Researcher: The target is a diphthamide synthase domain-containing protein from unclassified Elusimicrobiota, possibly just one domain of it.

Target sequence: MKPIKAVVMYSGGKDGHLALLRALDDGAEIAGLLYLDGGRKHFELFHDSRKADLVRELARANGYKFYRVKVREEIKSDAFLEFLRDFVVEKVGGAEALYMGITDELPEENSMHERMEKIFRKRGLRCVFPLLNLTFSQVLAELPQKKVKAVIMGAVGPDSYGFLGKTPDKAFLRHAAKLKCDGNQFQTLVVASPAFKAGVRIKKTRPVDTPEEGRYLELLDWEVG

Starting minibinder: MAELAFGMEFDGDDDDEENRTYVRAILIKTPDGITLYLVEISKPPSIRLYREEDGSLRLLAKV

Modeller: All structures and binding effects here are computed predictions, not experimental measurements.

Researcher: The first candidate changes the binder's alanine 25 to valine and glycine 55 to asparagine. What happens?

Modeller: It is predicted to bind far worse. Ala25, on the binder's second strand, has no lasting target contact, and Gly55, in a loop, only grazes the target's Asp78 and Glu82. The altered binder cannot be placed reliably, and those sparse contacts don't explain why.

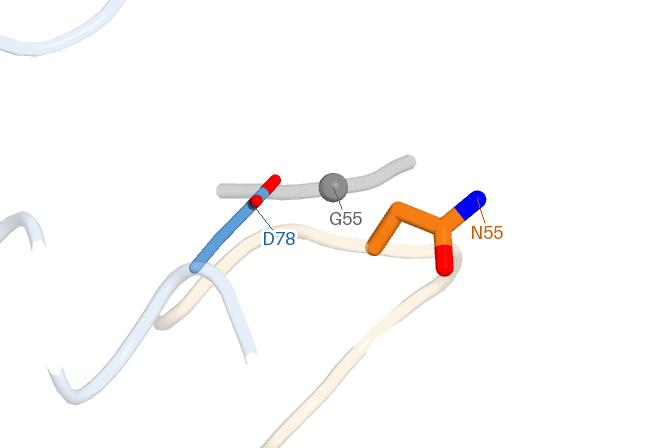
Glycine 55 to asparagine beside Asp78, with the binder's old residue in gray, the new one in orange and the target in blue. Dashes in these pictures mark polar contacts in a single prediction; some don't hold up in repeat predictions, and the text doesn't count them.

Researcher: What about arginine 20 to glutamate, tyrosine 37 to histidine and valine 39 to glutamate?

Modeller: A large predicted loss, with no dependable complex. Loop residue Arg20 has no steady partner, but on the third strand Tyr37 rests against the target's Ser77 and Ala79, and Val39 against its Phe83. Burying a charge beside that ring may be costly, though the three replacements can't be separated.

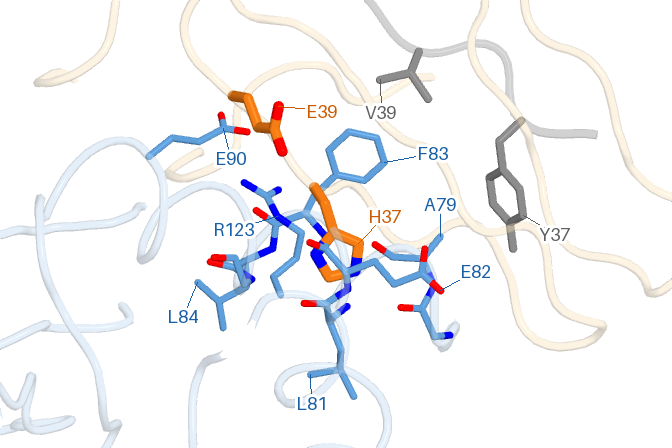
Tyrosine 37 to histidine and valine 39 to glutamate, overlaid on the earlier pose near target Ala79, Glu82 and Phe83.

Researcher: And glycine 7 to leucine, aspartate 11 to glutamate and leucine 27 to phenylalanine?

Modeller: Predicted binding is much weaker. Gly7 and Asp11, on the binder's first strand, form backbone hydrogen bonds with the target's Arg72 and Arg68, while Leu27 touches its Ile75. Larger side chains could crowd this strand pairing, but the new arrangement is too uncertain to tell.

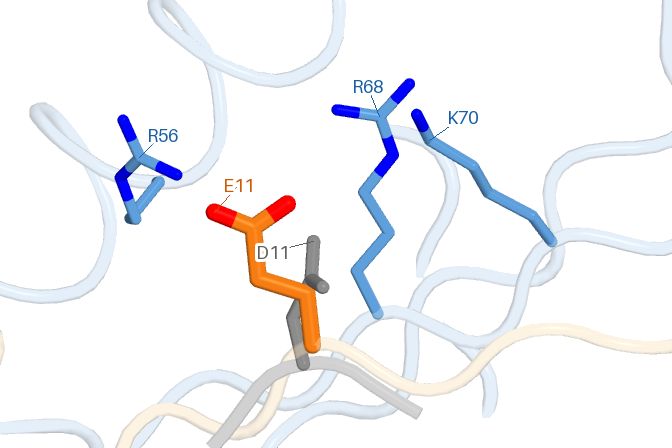
Aspartate 11 to glutamate, with target Arg56, Arg68 and Lys70.

Researcher: Suppose glycine 7 to leucine and aspartate 11 to glutamate come with methionine 8 to phenylalanine instead.

Modeller: That is expected to hurt, and the binder's position is again unresolved. Its Met8 nestles among the target's Phe80, Phe83 and Leu84. A rigid ring may fit there less easily than flexible methionine, although the other replacements could also be responsible.

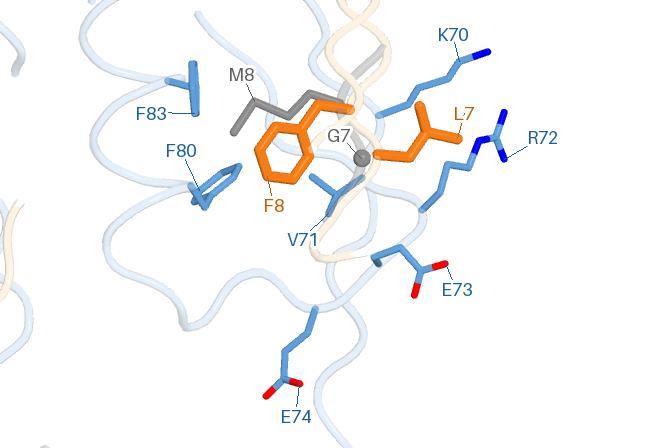
Methionine 8 to phenylalanine and glycine 7 to leucine, near target Arg72, Phe80 and Phe83.

Researcher: How do phenylalanine 6 to tyrosine and phenylalanine 10 to tyrosine fare?

Modeller: They are predicted to diminish binding sharply. On the first strand, Phe6 lies against the target's Glu73, Ala79, Phe80 and Phe83, and Phe10 against Val69 and Phe87. No trustworthy complex emerges, perhaps because the added hydroxyls lack hydrogen-bond partners in these largely oily surroundings.

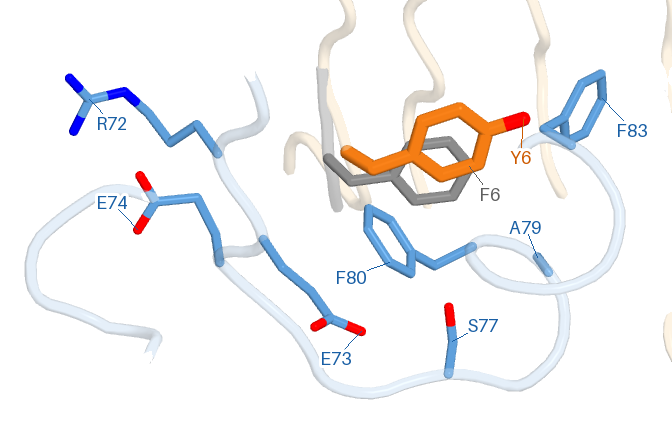
Phenylalanine 6 to tyrosine, overlaid on the earlier pose beside target Glu73, Ala79, Phe80 and Phe83.

Researcher: What about aspartate 13 to asparagine with leucine 57 to alanine?

Modeller: The pair is predicted to bind far worse, with no clear placement. The binder's loop residue Asp13 forms a salt bridge with the target's Arg60, and Leu57, on the fifth strand, covers its Ala79 and Glu82. Asparagine removes the charge and alanine most of the cover; either might matter.

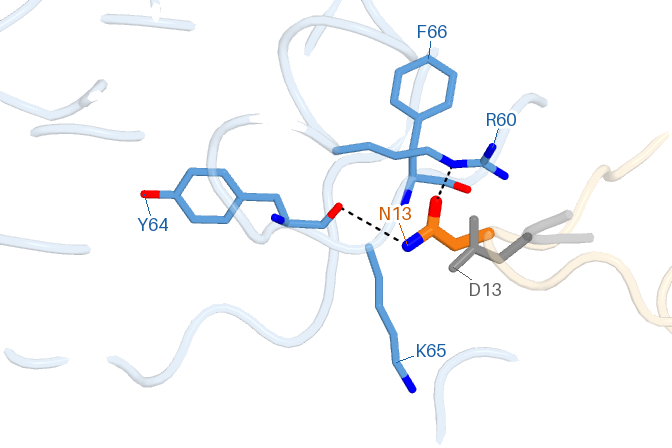
Aspartate 13 to asparagine, with target Arg60, Lys65 and Phe66.

Researcher: And phenylalanine 6 to asparagine with methionine 8 to leucine?

Modeller: Another large predicted loss. Both original side chains meet the target's Phe80 and Phe83. Asparagine is a polar partner for those rings, and leucine branches where methionine doesn't. These are only possible causes, since the new contacts can't be established.

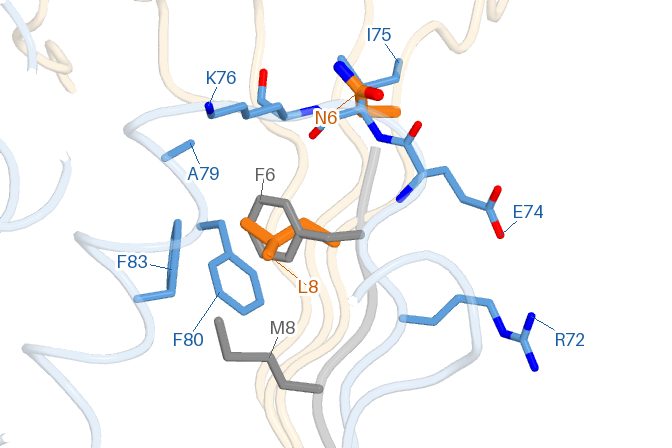
Methionine 8 to leucine and phenylalanine 6 to asparagine, overlaid on the earlier pose near target Phe80 and Phe83.

Researcher: What comes of leucine 27 to arginine and isoleucine 41 to lysine?

Modeller: Predicted binding is weaker, and the docking is uncertain. Leu27 leans on the target's Ile75, while third-strand Ile41 just brushes its Phe83. Charges probably suit these hydrophobic neighbours poorly, and might also unsettle the binder's own fold.

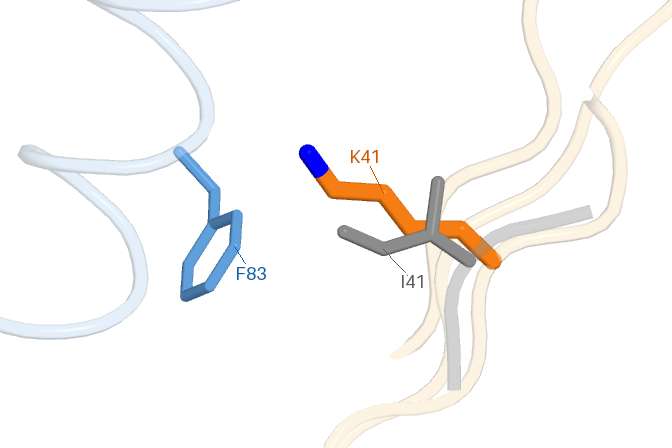
Isoleucine 41 to lysine beside target Phe83.

Researcher: How about glutamate 9 to valine with leucine 27 to phenylalanine?

Modeller: This is expected to hurt. The binder's Glu9 pairs its backbone with the target's Lys70. Valine could keep that bonding but removes a negative charge beside the lysine, while phenylalanine adds bulk near the target's Ile75. With no credible complex, the cause stays open.

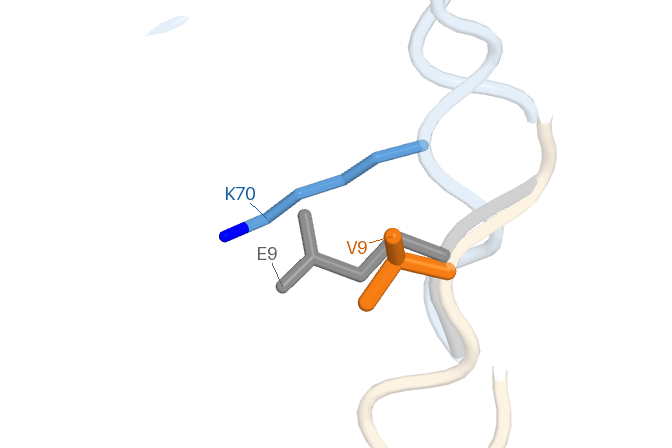
Glutamate 9 to valine beside target Lys70.

Researcher: And glycine 7 to isoleucine with methionine 8 to phenylalanine?

Modeller: It is predicted to bind worse, leaving the backbone bond to the target's Arg72 and the fit against its Phe80 unconfirmed. Both candidates carrying Phe8 lose, but both also enlarge position 7, so the ring alone can't be blamed. The starting design remains the current lead.

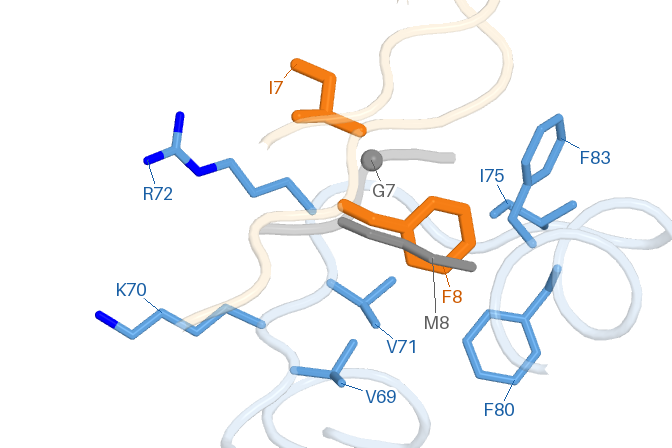
Methionine 8 to phenylalanine and glycine 7 to isoleucine, near target Arg72, Ile75, Phe80 and Phe83.

Researcher: What about glycine 7 to valine with alanine 25 to valine?

Modeller: A predicted gain, and this becomes the current lead. Val7 keeps the backbone bond to the target's Arg72, Val25 now reaches its Phe83, and the binder's Glu9 gains a salt bridge with Lys70. Valine favors strands and is smaller than leucine or isoleucine, which may help at position 7. Val25 also appears in the first candidate, so its effect seems to depend on its companions.

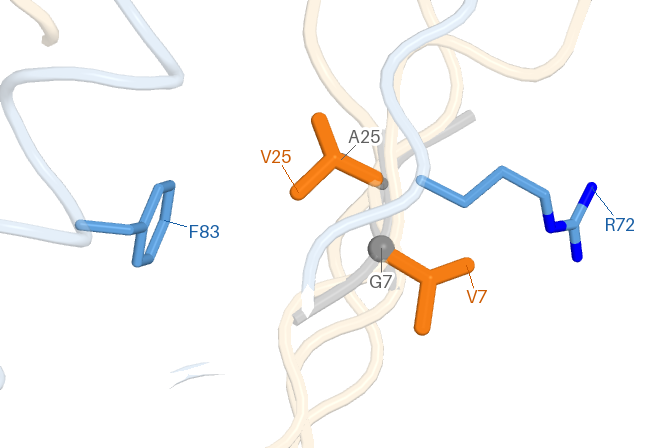
Glycine 7 to valine and alanine 25 to valine, with target Arg72 and Phe83.

Researcher: On that lead, what do phenylalanine 6 to arginine and phenylalanine 10 to lysine do?

Modeller: They are predicted to diminish binding greatly, and no convincing complex forms. The rings they replace lie against the target's Phe80, Phe83, Val69 and Phe87. The likely trouble is bringing positive charges onto a hydrophobic surface already bordered by arginines and lysines.

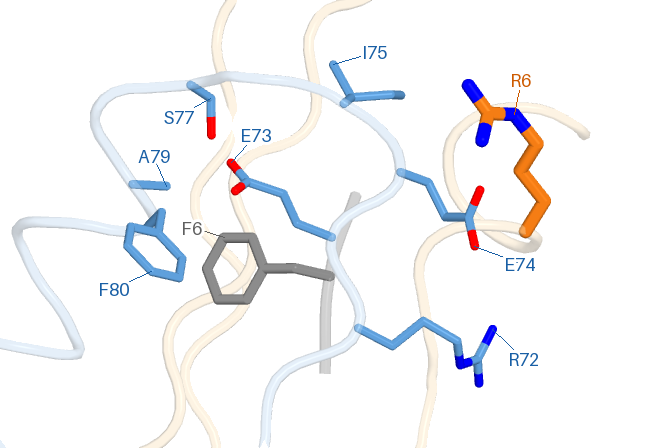
Phenylalanine 6 to arginine, overlaid on the earlier pose near target Arg72, Glu73, Ala79 and Phe80.

Researcher: And phenylalanine 6 to leucine with glycine 55 to asparagine?

Modeller: That is predicted to bind far better, and both replacements enter the current lead. Leu6 lies along the target's Arg72, away from the site Phe6 occupied, and Asn55 settles against Asp78, where glycine offered little. The binder's Val7 gains contact with Glu73 and Ile75, and Met8 with Ile75, while its residues 3 to 5 lose contacts with Glu74 and Ile75.

So position 6 needn't be aromatic, and the rearranged strand may simply fit better. Neither replacement earns sole credit, especially as Asn55 also features in the first candidate's predicted loss.

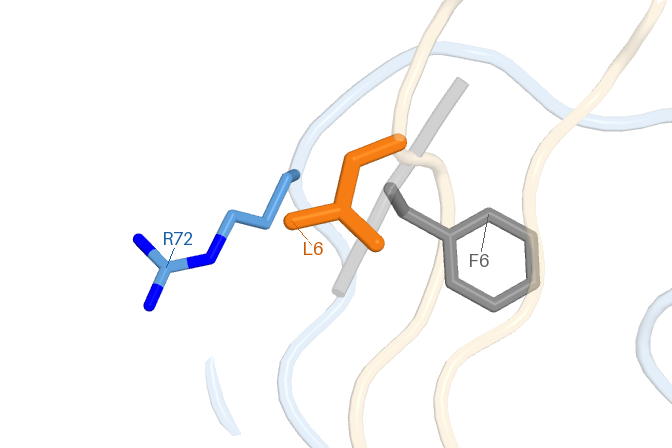
Phenylalanine 6 to leucine beside target Arg72, with the old binder overlaid on the new pose.

Researcher: What about aspartate 13 to phenylalanine and arginine 48 to tyrosine?

Modeller: Predicted binding is much weaker. Asp13 bridges to the target's Arg60 and touches Lys65 and Tyr67, whereas Phe13 meets Arg56, Phe66 and Arg68. Fourth-strand Arg48 has a salt bridge with the target's Glu90, and Tyr48 finds no steady partner. The binder's Met8 and Phe10 pick up contacts, but Phe10 leaves Phe83 and Leu84. Lost charge pairing and disturbed packing may both contribute.

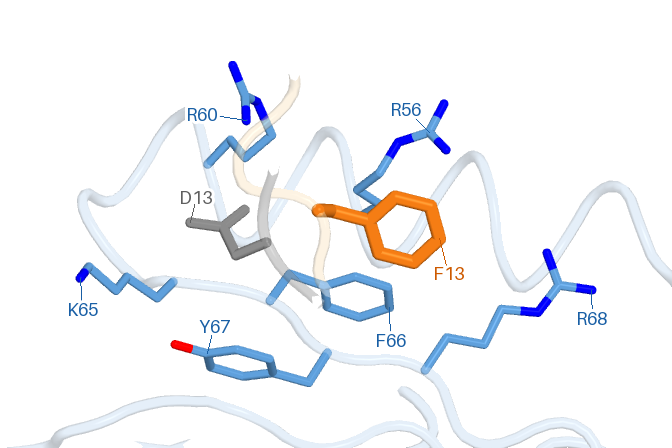
Aspartate 13 to phenylalanine, with target Arg56, Arg60, Phe66 and Arg68.

Researcher: And aspartate 11 to glutamate, asparagine 55 to phenylalanine and leucine 57 to phenylalanine?

Modeller: A large predicted loss, and the binder shifts. Glu11 keeps the backbone bond to the target's Arg68 but lacks aspartate's salt bridge with Lys70. Phe55 gives up the target's Asp78, and Phe57 trades Glu82 for Ile75 while retaining Phe83. Despite new hydrogen bonds from the binder's Asp13 and Asp14, its Glu9 loses a salt bridge with Arg72, and its Arg58 approaches the like-charged target Arg85. The two rings may be too bulky here.

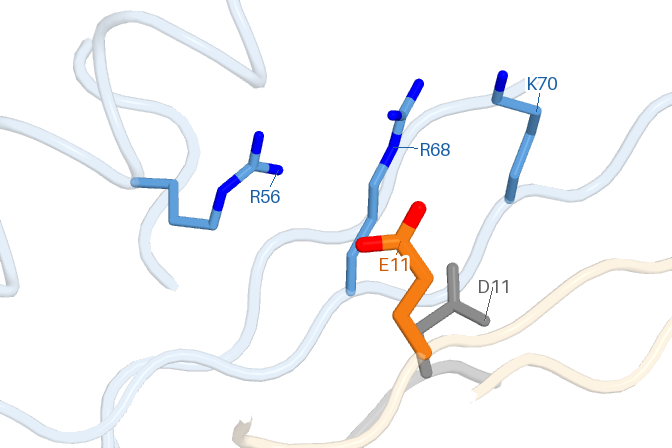
Aspartate 11 to glutamate, shown with target Arg56, Arg68 and Lys70.

Researcher: How do glutamate 9 to arginine, lysine 43 to glutamine and leucine 57 to phenylalanine fare?

Modeller: They are expected to hurt badly, leaving the placement unreliable. Glu9 pairs with the target's Arg72, so arginine there could turn attraction into repulsion. Loop residue Lys43 has a backbone hydrogen bond to the target's Lys91, and Leu57 rests on its Glu82 and Phe83; changing either could also cost something.

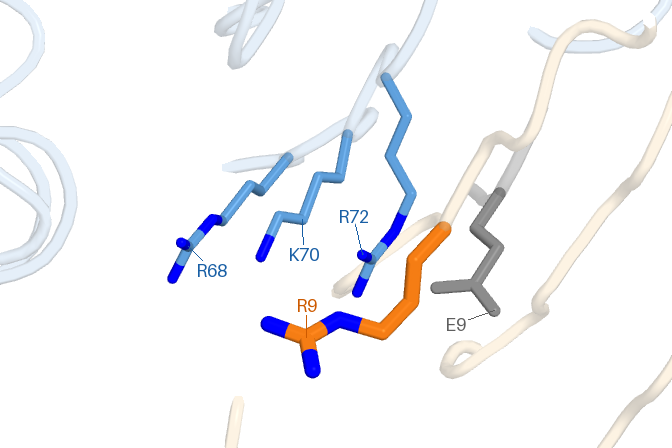
Glutamate 9 to arginine, with target Arg68, Lys70 and Arg72.

Researcher: What about aspartate 11 to glutamate, aspartate 13 to proline and lysine 62 to glutamate?

Modeller: They are predicted to boost binding, and all three join the current lead. Glu11 keeps the backbone bond to the target's Arg68, without the Lys70 salt bridge. Pro13 still touches Lys65 and Tyr67, but it and the binder's Asp15 no longer pair with Arg60. Instead, the binder's Asp14 gains a salt bridge with Arg56, and Val7 a backbone bond with Glu73. Position 62 has no lasting contact either way. Proline may shape the loop usefully, though nothing isolates its effect.

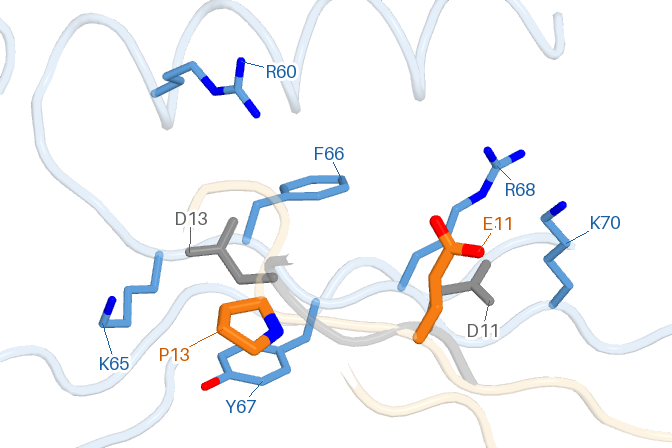
Aspartate 13 to proline and aspartate 11 to glutamate, near target Arg60, Lys65, Tyr67, Arg68 and Lys70.

Researcher: Which design is best overall?

Modeller: That one, with a confidently modelled interface and much stronger predicted binding than the start. It carries Leu6, Val7, Glu11, Pro13, Val25, Asn55 and Glu62.

Final sequence: MAELALVMEFEGPDDDEENRTYVRVILIKTPDGITLYLVEISKPPSIRLYREEDNSLRLLAEV

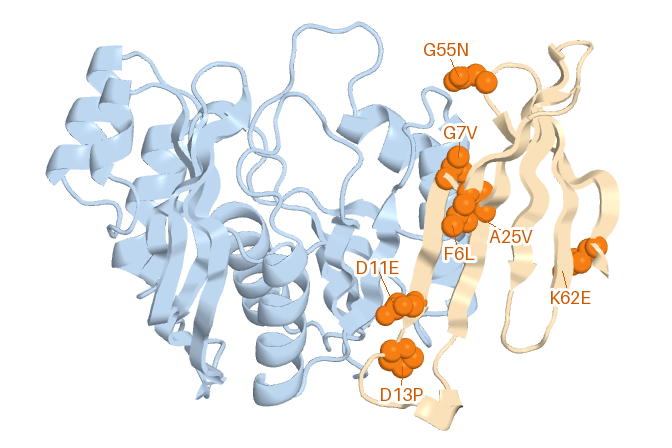
The final complex, with the target pale blue, the binder pale orange and side chains that differ from the start as orange spheres.

Researcher: What does this target want from a binder?

Modeller: The predictions favor a strand that pairs, through binder positions 7, 9 and 11, with the target's backbone between Arg68 and Glu73. They also favor hydrophobic cover for its Ile75, Phe80, Phe83 and Phe87, supplied by Met8, Phe10, Val23, Val25, Tyr37, Val39, Tyr50 and Leu57, with modest aliphatic side chains at positions 6 and 7.

Around that core, the preferred design matches charges: binder Glu9 with target Arg72, Asp14 with Arg56 and Arg60, Asp15 with Lys65, and Arg48 with Glu90. Pro13 sits in the acidic loop, and Asn55 hydrogen-bonds to the target's Asp78.

The predictions argue against polar or charged groups on the hydrophobic patch, a positive charge at position 9, and new rings at 8, 13, 55 or 57. Every candidate combines replacements, so these preferences are inferences, and a residue that loses in one combination can belong to a predicted gain in another.